Mutating a minibinder against chemotaxis protein CheW

The target was chemotaxis protein CheW from Gammaproteobacteria.

Target sequence: MMSEVNAYQALVELATRGETISIDLPSLDDTPTHWAGLGFNLLGQRFVSPMDEVAELMRMPQATRVPGVKDFVVGVGNVRGRLMAILDLDVYFGQASNRPRAQRRVLAYELEDRYMGFIIDESLGMQHFPSDTFEEDAGEVADMFMPFLRGSYRVAGIQWPVLSLEALAQDPNFETLAVAA

Starting binder sequence: MPPLSDDLRRGLEEAKNNPEFLRMYIRVLNRLLRRARRDGDDEEDREEVEIIEFYLFKGIRLLRRMRRR

Predicted starting complex, target first:
Amino acid sequence: MMSEVNAYQALVELATRGETISIDLPSLDDTPTHWAGLGFNLLGQRFVSPMDEVAELMRMPQATRVPGVKDFVVGVGNVRGRLMAILDLDVYFGQASNRPRAQRRVLAYELEDRYMGFIIDESLGMQHFPSDTFEEDAGEVADMFMPFLRGSYRVAGIQWPVLSLEALAQDPNFETLAVAA
Amino acid sequence: MPPLSDDLRRGLEEAKNNPEFLRMYIRVLNRLLRRARRDGDDEEDREEVEIIEFYLFKGIRLLRRMRRR
């Protein structure tokens, strides 16, 4: 409990003193030879999304249901004063989950005035891949995911299809969350 | 008590135009990450590791962008 507060306080204290810590910075991992994404499970399938498309990895925020929206729209959450549309990808891809949404993670996507949260089944954390393992073919992935796939990467013999949050956000089904009037 | 993710997010926002603070942010997150990996492997510990890794990546990416200019 107290460790997070102490670490933040240490950062602030050092910054306010104007001192530079005399240590070697770690090597930057994001090089031209490597690609990184956020790994996750969705409907029994493993994916990775580009880190540049993930604004935040968070727990499910409080959501208010909104009438007249598509069935995958859980509601709208107030995230630090900004309204986030909260979207259940299990429902969107055709299989409702029994797991409590409050315990699942959300991948936040933000572009201009759009702020969307995509509920996933499980976070697998940061994943790093050699760039030369990229393939246009995402492998054996259900057809319903295909419009949102942007190839795959491989590490340690395991293929990771790339699921683009930007592609999801730009899909016509997500552009208009209301049921057509 | 605010969750760890809120503290780290605020730290990254403050680091956006302050390279000295950003370097400290990255160093502290590296230390937190090593400690979190040592202390356990239950689901709450794994979530802590995930959050630290997420913001560490964002911080390193930001530092790289600053150095290119």
């Amino acid at each position: 409990m107290m460790s997070e507060v102490n670490a933040y306080q240490a950062l602030v204290e050092l910054a306010t003193r104007g001192e530079t810590i005399s240590i070697d910075l770690p090597s930057l991992d994001d090089t031209p030879t490597h690609w990184a994404g956020l790994g996750f499970n969705l409907l029994g399938q493993r994916f990775v999304s580009p880190m540049d498309e993930v604004a935040e990895l968070m727990r499910m925020p409080q959501a208010t249901r909104v009438p007249g929206v598509k069935d995958f729209v859980v509601g709208v959450g107030n995230v630090r004063g900004r309204l986030m549309a909260i979207l259940d990808l299990d429902v969107y891809f055709g299989q409702a989950s029994n797991r409590p949404r409050a315990q699942r993670r959300v991948l936040a996507y933000e572009l201009e005035d759009r702020y969307m949260g995509f509920i996933i089944d499980e976070s697998l954390g940061m994943q790093h891949f050699p760039s030369d393992t990229f393939e246009e073919d995402a492998g054996e992935v259900a057809d319903m995911f295909m419009p949102f796939l942007r190839g795959s990467y491989r590490v340690a013999g395991i293929q990771w299809p790339v699921l683009s949050l930007e592609a999801l956000a730009q899909d016509p089904n997500f552009e208009t969350l209301a049921v057509a009037a | 008590m605010p969750p760890l993710s809120d503290d780290l997010r605020r730290g990254l926002e403050e680091a956006k135009n302050n390279p000295e603070f950003l370097r400290m942010y990255i160093r502290v997150l590296n230390r937190l990450l090593r400690r979190a990996r040592r202390d356990g492997d239950d689901e709450e510990d794994r979530e802590e590791v995930e959050i630290i890794e997420f913001y560490l990546f964002k911080g390193i990416r930001l530092l790289r962008r600053m150095r290119r200019r």

All structures and effects on binding described here were computed predictions, and none came from a laboratory test.

The first variant carried p.Arg10Glu, a charge reversal in binder helix 1, where Arg10 had no steady contact with the target. This binder was predicted to stick about as well as the starting design. Glu10 found no partner either, which probably explained why the charge mattered little. The starting sequence remained the working design.

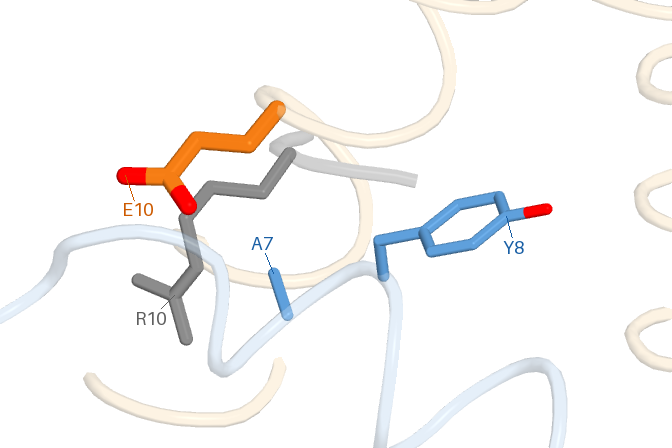
p.Arg10Glu near target Ala7 and Tyr8, with the old side chain in gray, the new one in orange and target residues in blue. Throughout, dashed lines are the polar contacts of just the one model drawn; the text goes by what most predictions agree on, which may be fewer bonds.

Next came p.Phe57Glu in helix 3, where the phenyl ring had rested against target Asp30, Ala36, Met51 and Met126. The predicted direction of binding was upward, and the variant became the working design. Glu57 still lay against Ala36, Met51 and Met126, and added a hydrogen bond to target His128. The site appeared to reward a side chain that could both pack and offer a polar tip. Further along the helix, binder Leu63 and Arg67 reached target Leu28.

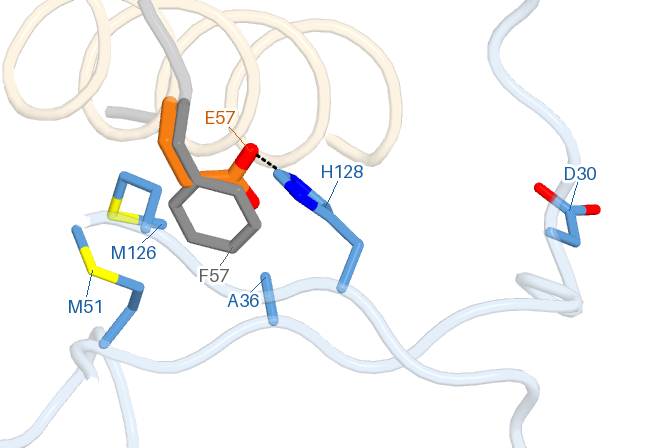
p.Phe57Glu with target Asp30, Ala36, Met51, Met126 and His128.

The mutation p.Arg35Gln removed a charge from helix 2, at a residue with no lasting target contact. Introducing it was predicted to leave binding about intact. Gln35 was likewise unengaged, so there seemed to be little to gain or lose in this pose. It was not kept.

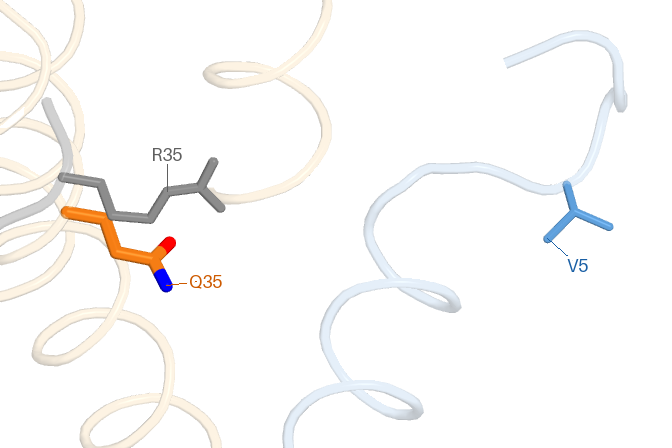
p.Arg35Gln with target Val5.

In helix 3, p.Glu53Val replaced a glutamate that lay against target Met126. The modeled complex suggested looser binding than in the working design, and the mutation was dropped. Val53 still touched Met126, so the contacts did not readily explain the loss. The missing negative charge may have mattered, as may the poor fit of a β-branched residue in a helix.

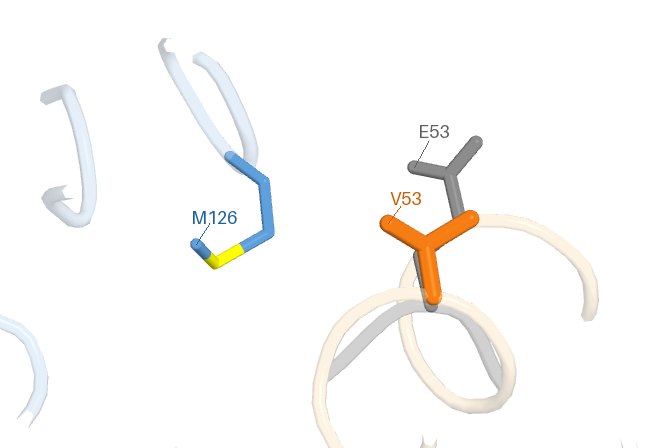
p.Glu53Val with target Met126.

The mutation p.Arg10Glu was then tried on the design containing Glu57, in which Arg10 still lacked a regular partner. With it present, the binder's grip was expected to hold about steady. The pose shifted and Glu10 just grazed target Val5, apparently too lightly to matter. Arg10 was retained.

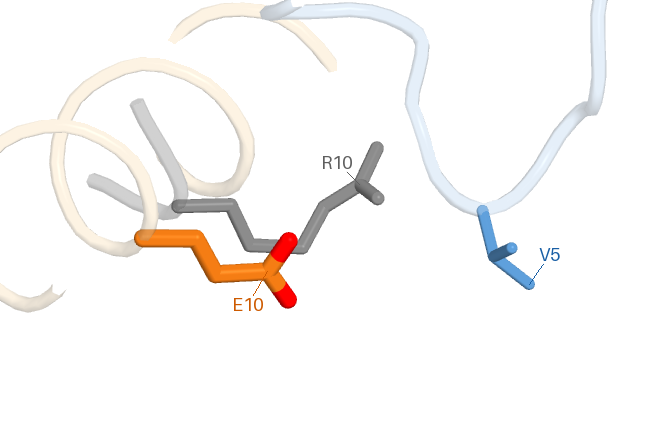
p.Arg10Glu with target Val5.

The pair p.Glu53Thr/p.Arg64Ile altered helix 3, where Glu53 had touched target Met126 and Arg64 had touched target Leu28. Predicted affinity was lowered sharply relative to the working design, and the pair was discarded. The complex could not be modeled with confidence, so no new contacts could be read. Threonine, like valine, was uncharged and β-branched at position 53, but its effect could not be separated from that of Ile64.

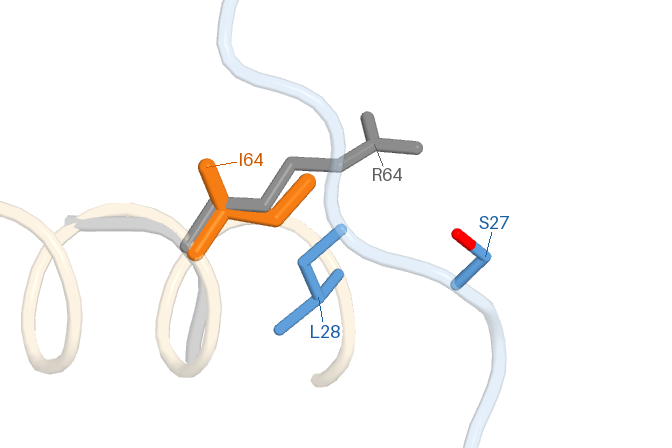
p.Arg64Ile with target Ser27 and Leu28, the variant overlaid on the earlier design's pose.

Back in helix 1, p.Asp7His replaced an aspartate that was hydrogen-bonded to target Asn6. The binder bearing it was predicted to stick about as well as the working design. His7 leaned on target Glu4 instead, and trading one peripheral contact for another seemed to be roughly neutral. It was not adopted.

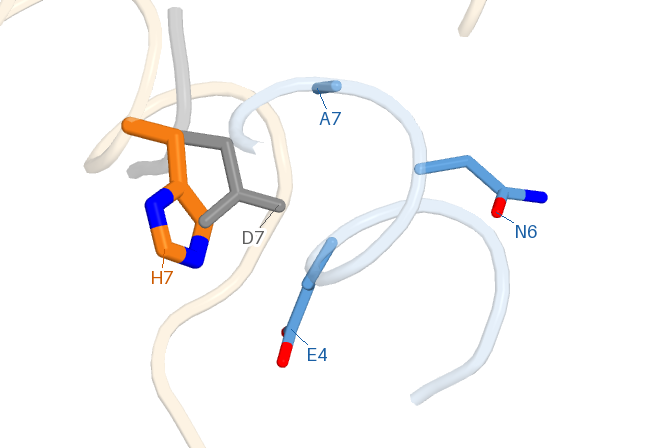
p.Asp7His with target Glu4, Asn6 and Ala7.

The variant p.Phe21Met/p.Glu47Phe changed two separate sites. Phe21 in helix 2 had packed against target Leu11, while Glu47 in helix 3 had formed salt bridges with target Arg59 and Arg105. Computed binding moved upward, and both mutations entered the working design.

In a shifted pose, Met21 met target Tyr8, and Phe47 lay against target Met58, Arg59 and Arg105. Binder helix 1 also gained packing on target Ala7 and Leu11. An aromatic ring can stack against arginine and cover nonpolar surface, which may have repaid the lost salt bridges, though neither mutation was tested alone.

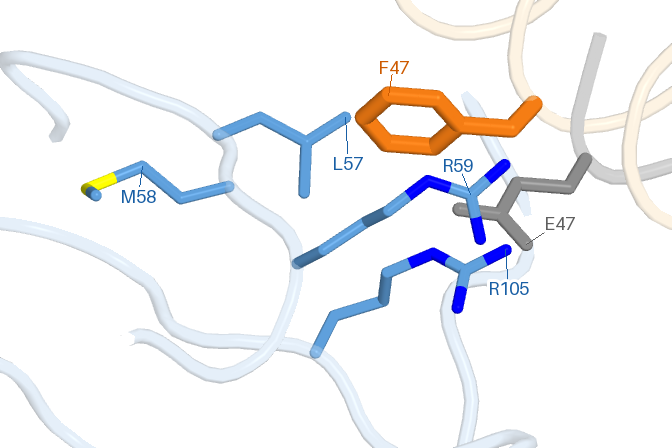
p.Glu47Phe with target Leu57, Met58, Arg59 and Arg105.

The following variant was p.Arg23Gln/p.Glu43Asp/p.Glu53Asp/p.Arg61Tyr. Arg23 had touched target Leu25, Glu43 had paired with target Arg59 and Arg105, and Glu53 had brushed target Met126. Arg61 had packed on target Met51 and formed a salt bridge with target Asp52. Together the mutations were predicted to leave binding about intact, and none was kept.

Gln23 and Asp43 made only glancing contacts, Asp53 sat against Met126, and Tyr61 rested on Met51 and Asp52. The lost salt bridges thus looked dispensable, unless other changes had offset them. Position 53 had stayed acidic this time.

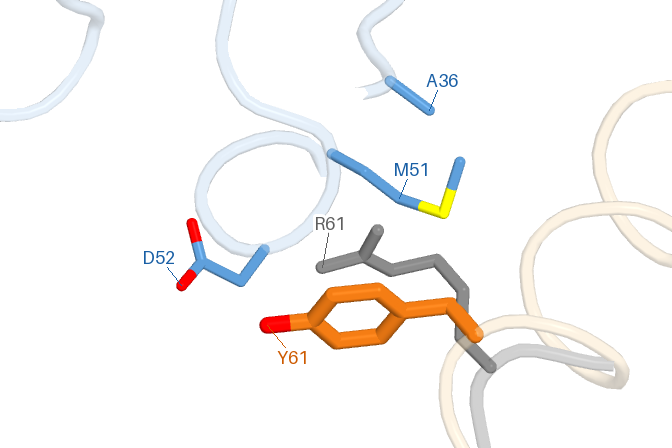
p.Arg61Tyr with target Ala36, Met51 and Asp52.

Both mutations in p.Phe47Leu/p.Glu53Met fell in helix 3. Phe47 had covered target Met58, Arg59 and Arg105, and Glu53 had lightly touched target Met126. The modeled complex suggested much looser binding, so the working design stood.

Leu47 kept the arginine contacts but no longer reached Met58, and binder Ile51 lost target Leu57. Met53 packed on Met126. Either the missing ring or the missing acid could have been responsible. Since methionine suits helices well, charge looked a better common explanation than branching for the results at position 53.

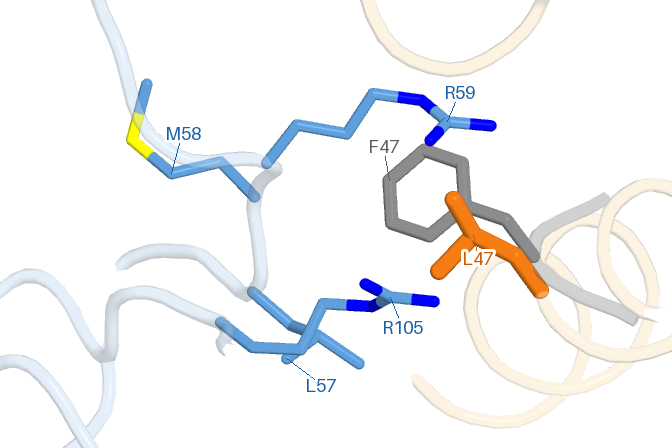
p.Phe47Leu with target Leu57, Met58, Arg59 and Arg105.

The mutation p.Glu57Tyr put a ring where glutamate had packed on target Ala36, Met51 and Met126 and hydrogen-bonded to target His128. With tyrosine present, the binder's grip was expected to stay about the same, and Glu57 remained. Tyr57 lay against Met126 and His128 and preserved the hydrogen bond. This suggested that the earlier advantage over phenylalanine came from a polar group reaching His128 rather than from negative charge.

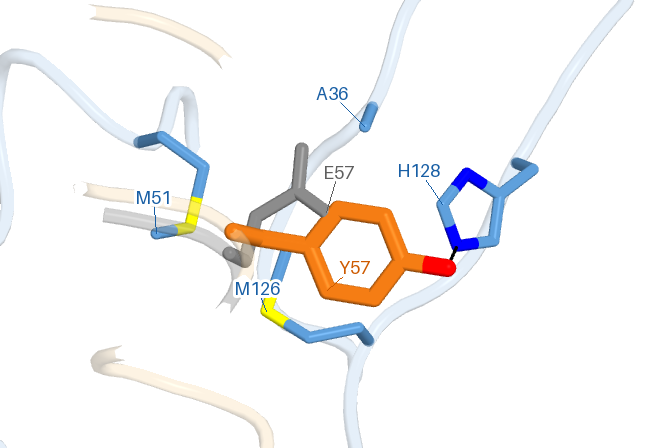
p.Glu57Tyr with target Ala36, Met51, Met126 and His128.

The variant p.Leu32Trp/p.Phe47Arg/p.Ile51His/p.Phe54Leu changed a set of nonpolar contacts. Leu32 in helix 2 had packed on target Leu14 and Ala15. In helix 3, Phe47 had covered target Met58, Arg59 and Arg105, Ile51 had touched target Leu57, and Phe54 had spanned target Met51 and Val54 through Leu57. Predicted affinity was greatly lowered, and the set was rejected.

No reliable pose emerged. Arg47 would have faced like charges, Trp32 might have crowded the target helix, and His51 and Leu54 might have weakened nonpolar packing, but no single cause could be isolated.

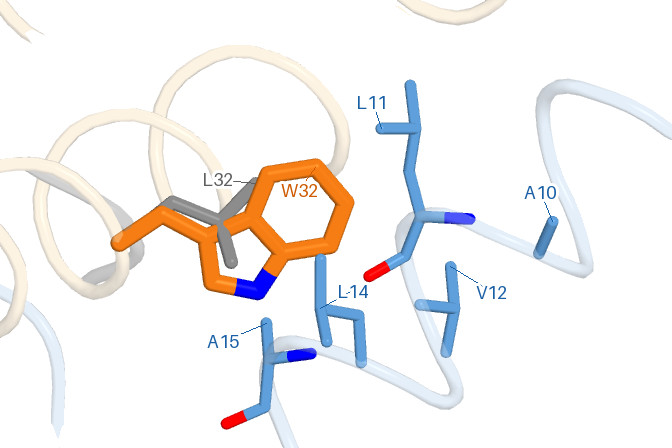
p.Leu32Trp with target Ala10, Leu11, Val12, Leu14 and Ala15, the variant overlaid on the earlier design's pose.

In helix 2, p.Arg34Glu reversed the charge of a residue that only skimmed target Ile23. This binder was predicted to stick about as well as the working design, which was left unchanged. Glu34 made no steady contact, consistent with a position at the rim of the interface.

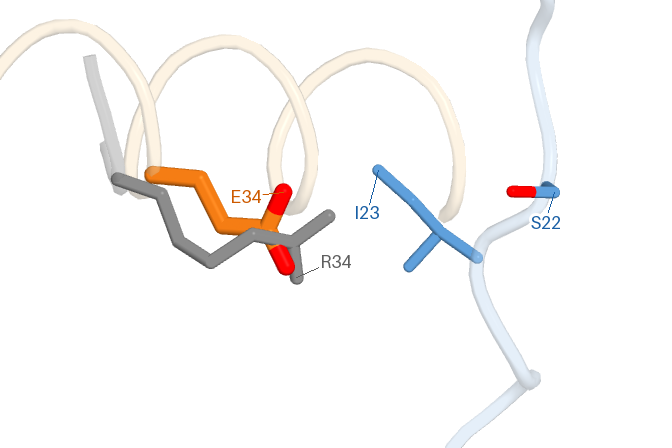
p.Arg34Glu with target Ser22 and Ile23.

Next was p.Arg27Leu/p.Asn30Gly/p.Phe54Met/p.Lys58Ile. In helix 2, Arg27 had packed on target Ile23, and Asn30 had grazed target Ile23, Asp24 and Pro26. Phe54 had covered target Met51 and Val54 through Leu57, while Lys58 had packed on Met51 and hydrogen-bonded to the backbone of Met51 and Val54. Computed binding went steeply downward, and nothing was carried forward.

Leu27 touched target Ile23 and Leu25, and Gly30 lost contact. Met54 reached target Glu56, Leu57 and Met126 but left Met51, Val54 and Ala55. Ile58 still touched Met51, though its side chain could not donate hydrogen bonds. The losses at binder positions 54 and 58 were plausible causes, as was a helix destabilized by glycine.

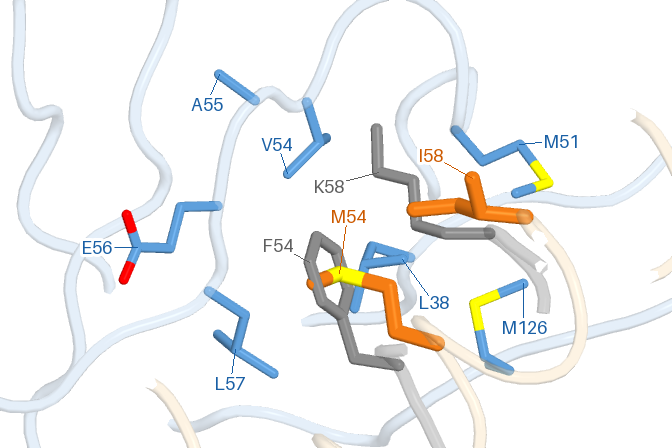
p.Phe54Met/p.Lys58Ile with target Leu38, Met51, Val54, Ala55, Glu56, Leu57 and Met126.

The mutation p.Asp7Leu returned to helix 1, where Asp7 lay against target Leu11 in the current pose. Introducing it was predicted to raise binding, and it joined the working design. Leu7 packed on Ala7, Ala10 and Leu11, along one face of the target's N-terminal helix. This nonpolar surface probably suited leucine better than a carboxylate, which is costly to shield from water. The more polar histidine, tried before the pose changed, had brought no such gain.

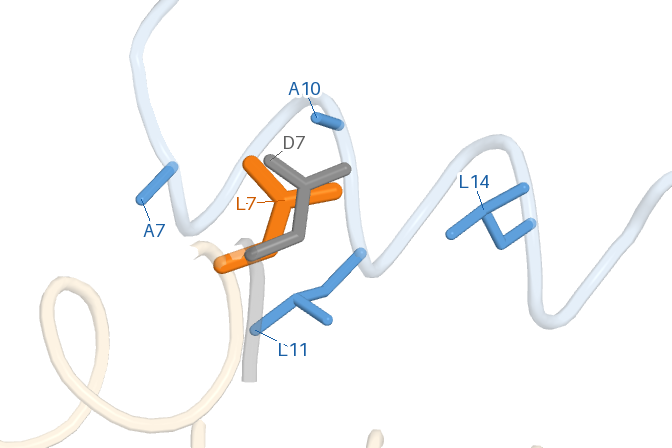
p.Asp7Leu with target Ala7, Ala10, Leu11 and Leu14.

The variant p.Glu14Asp/p.Arg27Val/p.Arg38Tyr/p.Glu50Asp was spread over all three helices. Glu14 had hydrogen-bonded to the backbone of target Ala7 and Tyr8, and Arg27 had lain along target Ile23, Asp24 and Leu25. Arg38 had no steady partner, and Glu50 had a salt bridge with target Arg105. The modeled complex suggested little change in binding, and the set was not kept.

Asp14 only brushed Ala7, Val27 retained Ile23 and Leu25, and Tyr38 stayed free. Asp50 hydrogen-bonded to target Ser123 and touched target Gly125, while binder Glu44 paired with Arg105. Gains and losses may have balanced.

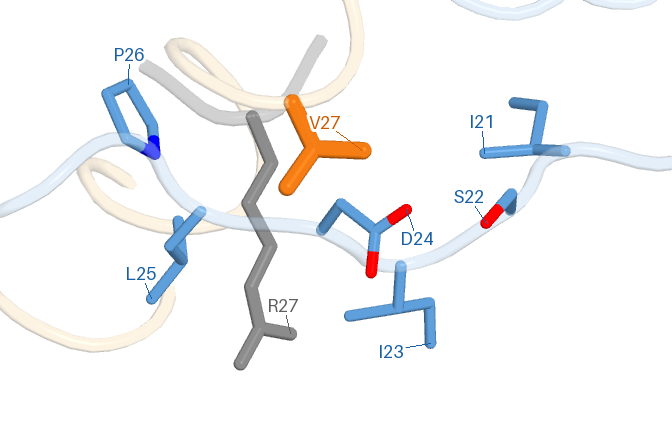
p.Arg27Val with target Ile21, Ser22, Ile23, Asp24, Leu25 and Pro26.

Then came p.Met24Arg/p.Glu50Gln/p.Arg61Ser/p.Leu63Tyr. Met24 in helix 2 had packed on target Tyr8. In helix 3, Glu50 had paired with target Arg105, Arg61 had touched target Met51 and paired with target Asp52, and Leu63 had just reached target Leu28. With these mutations present, the binder's hold was expected to tighten, and the variant became the working design.

Arg24 stayed on Tyr8, Ser61 only grazed Met51, and Tyr63 settled against Leu28. Gln50 hydrogen-bonded to both the side chain and backbone of target Ser123 and packed on target Gly125, while binder Glu44 took over Arg105. An amide can donate as well as accept hydrogen bonds, which may have suited this target strand, but the gain could be assigned only to the whole set.

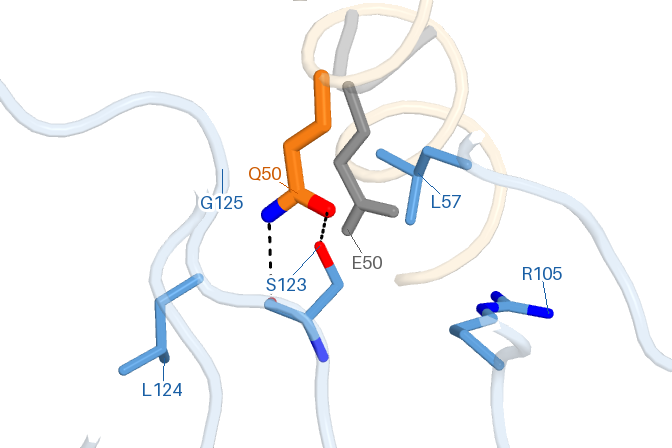
p.Glu50Gln with target Leu57, Arg105, Ser123, Leu124 and Gly125.

In p.Leu4Ile/p.Glu44Gln/p.Phe47Ser/p.Glu57Lys, Leu4 had made only faint contact with target Leu11 and Leu14. Glu44 had paired with target Arg59 and Arg105, and Phe47 had covered those arginines along with target Leu57 and Met58. Glu57 had packed on target Ala36, Met51 and Met126 and hydrogen-bonded to target His128. Predicted affinity was lowered severely, and the set was discarded.

The model gave no trustworthy placement. Removing both the acid and the ring from the arginine site was a likely cause, and Lys57 may have been a poor partner for His128, but these effects were not separable.

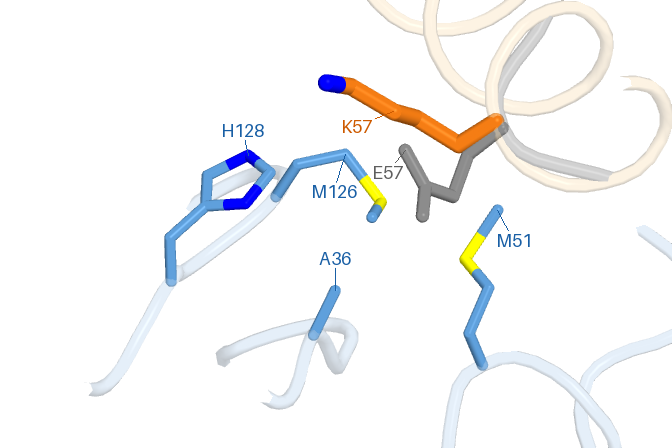
p.Glu57Lys with target Ala36, Met51, Met126 and His128.

The best design overall therefore carried p.Asp7Leu/p.Phe21Met/p.Met24Arg/p.Glu47Phe/p.Glu50Gln/p.Phe57Glu/p.Arg61Ser/p.Leu63Tyr. It was predicted to bind far better than the starting design, with a confidently modeled interface.

Final binder sequence: MPPLSDLLRRGLEEAKNNPEMLRRYIRVLNRLLRRARRDGDDEEDRFEVQIIEFYLEKGISLYRRMRRR

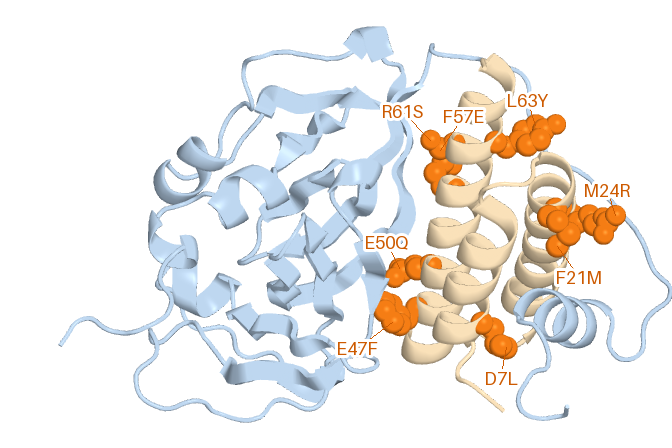
The whole final complex, with the target in pale blue, the binder in pale orange and side chains that differ from the start as orange spheres.

The predictions favored nonpolar cover for the target's N-terminal helix, supplied by binder Leu7, Leu8, Tyr25, Val28 and Leu32 around target Leu11 and Ala15. On helix 3, they favored a side chain at position 57 able to hydrogen-bond to target His128, with glutamate and tyrosine both serving. Leu7 and Glu57 had the clearest support, since each improved predicted binding on its own.

With less certainty, the models favored an aromatic ring at binder position 47 and an acid at 44 against target Arg59 and Arg105. They also supported Phe54 over target Val54 through Glu56, Lys58 bonding to the nearby target backbone, a hydrogen-bonding residue such as Gln50 facing target Ser123, and Tyr63 on target Leu28. Binder positions 10, 34 and 61 appeared tolerant.

The changes to avoid were uncharged residues at binder position 53 and replacements of Phe47, Phe54 or Lys58. Every such variant had weaker predicted binding, although only p.Glu53Val was tested in isolation.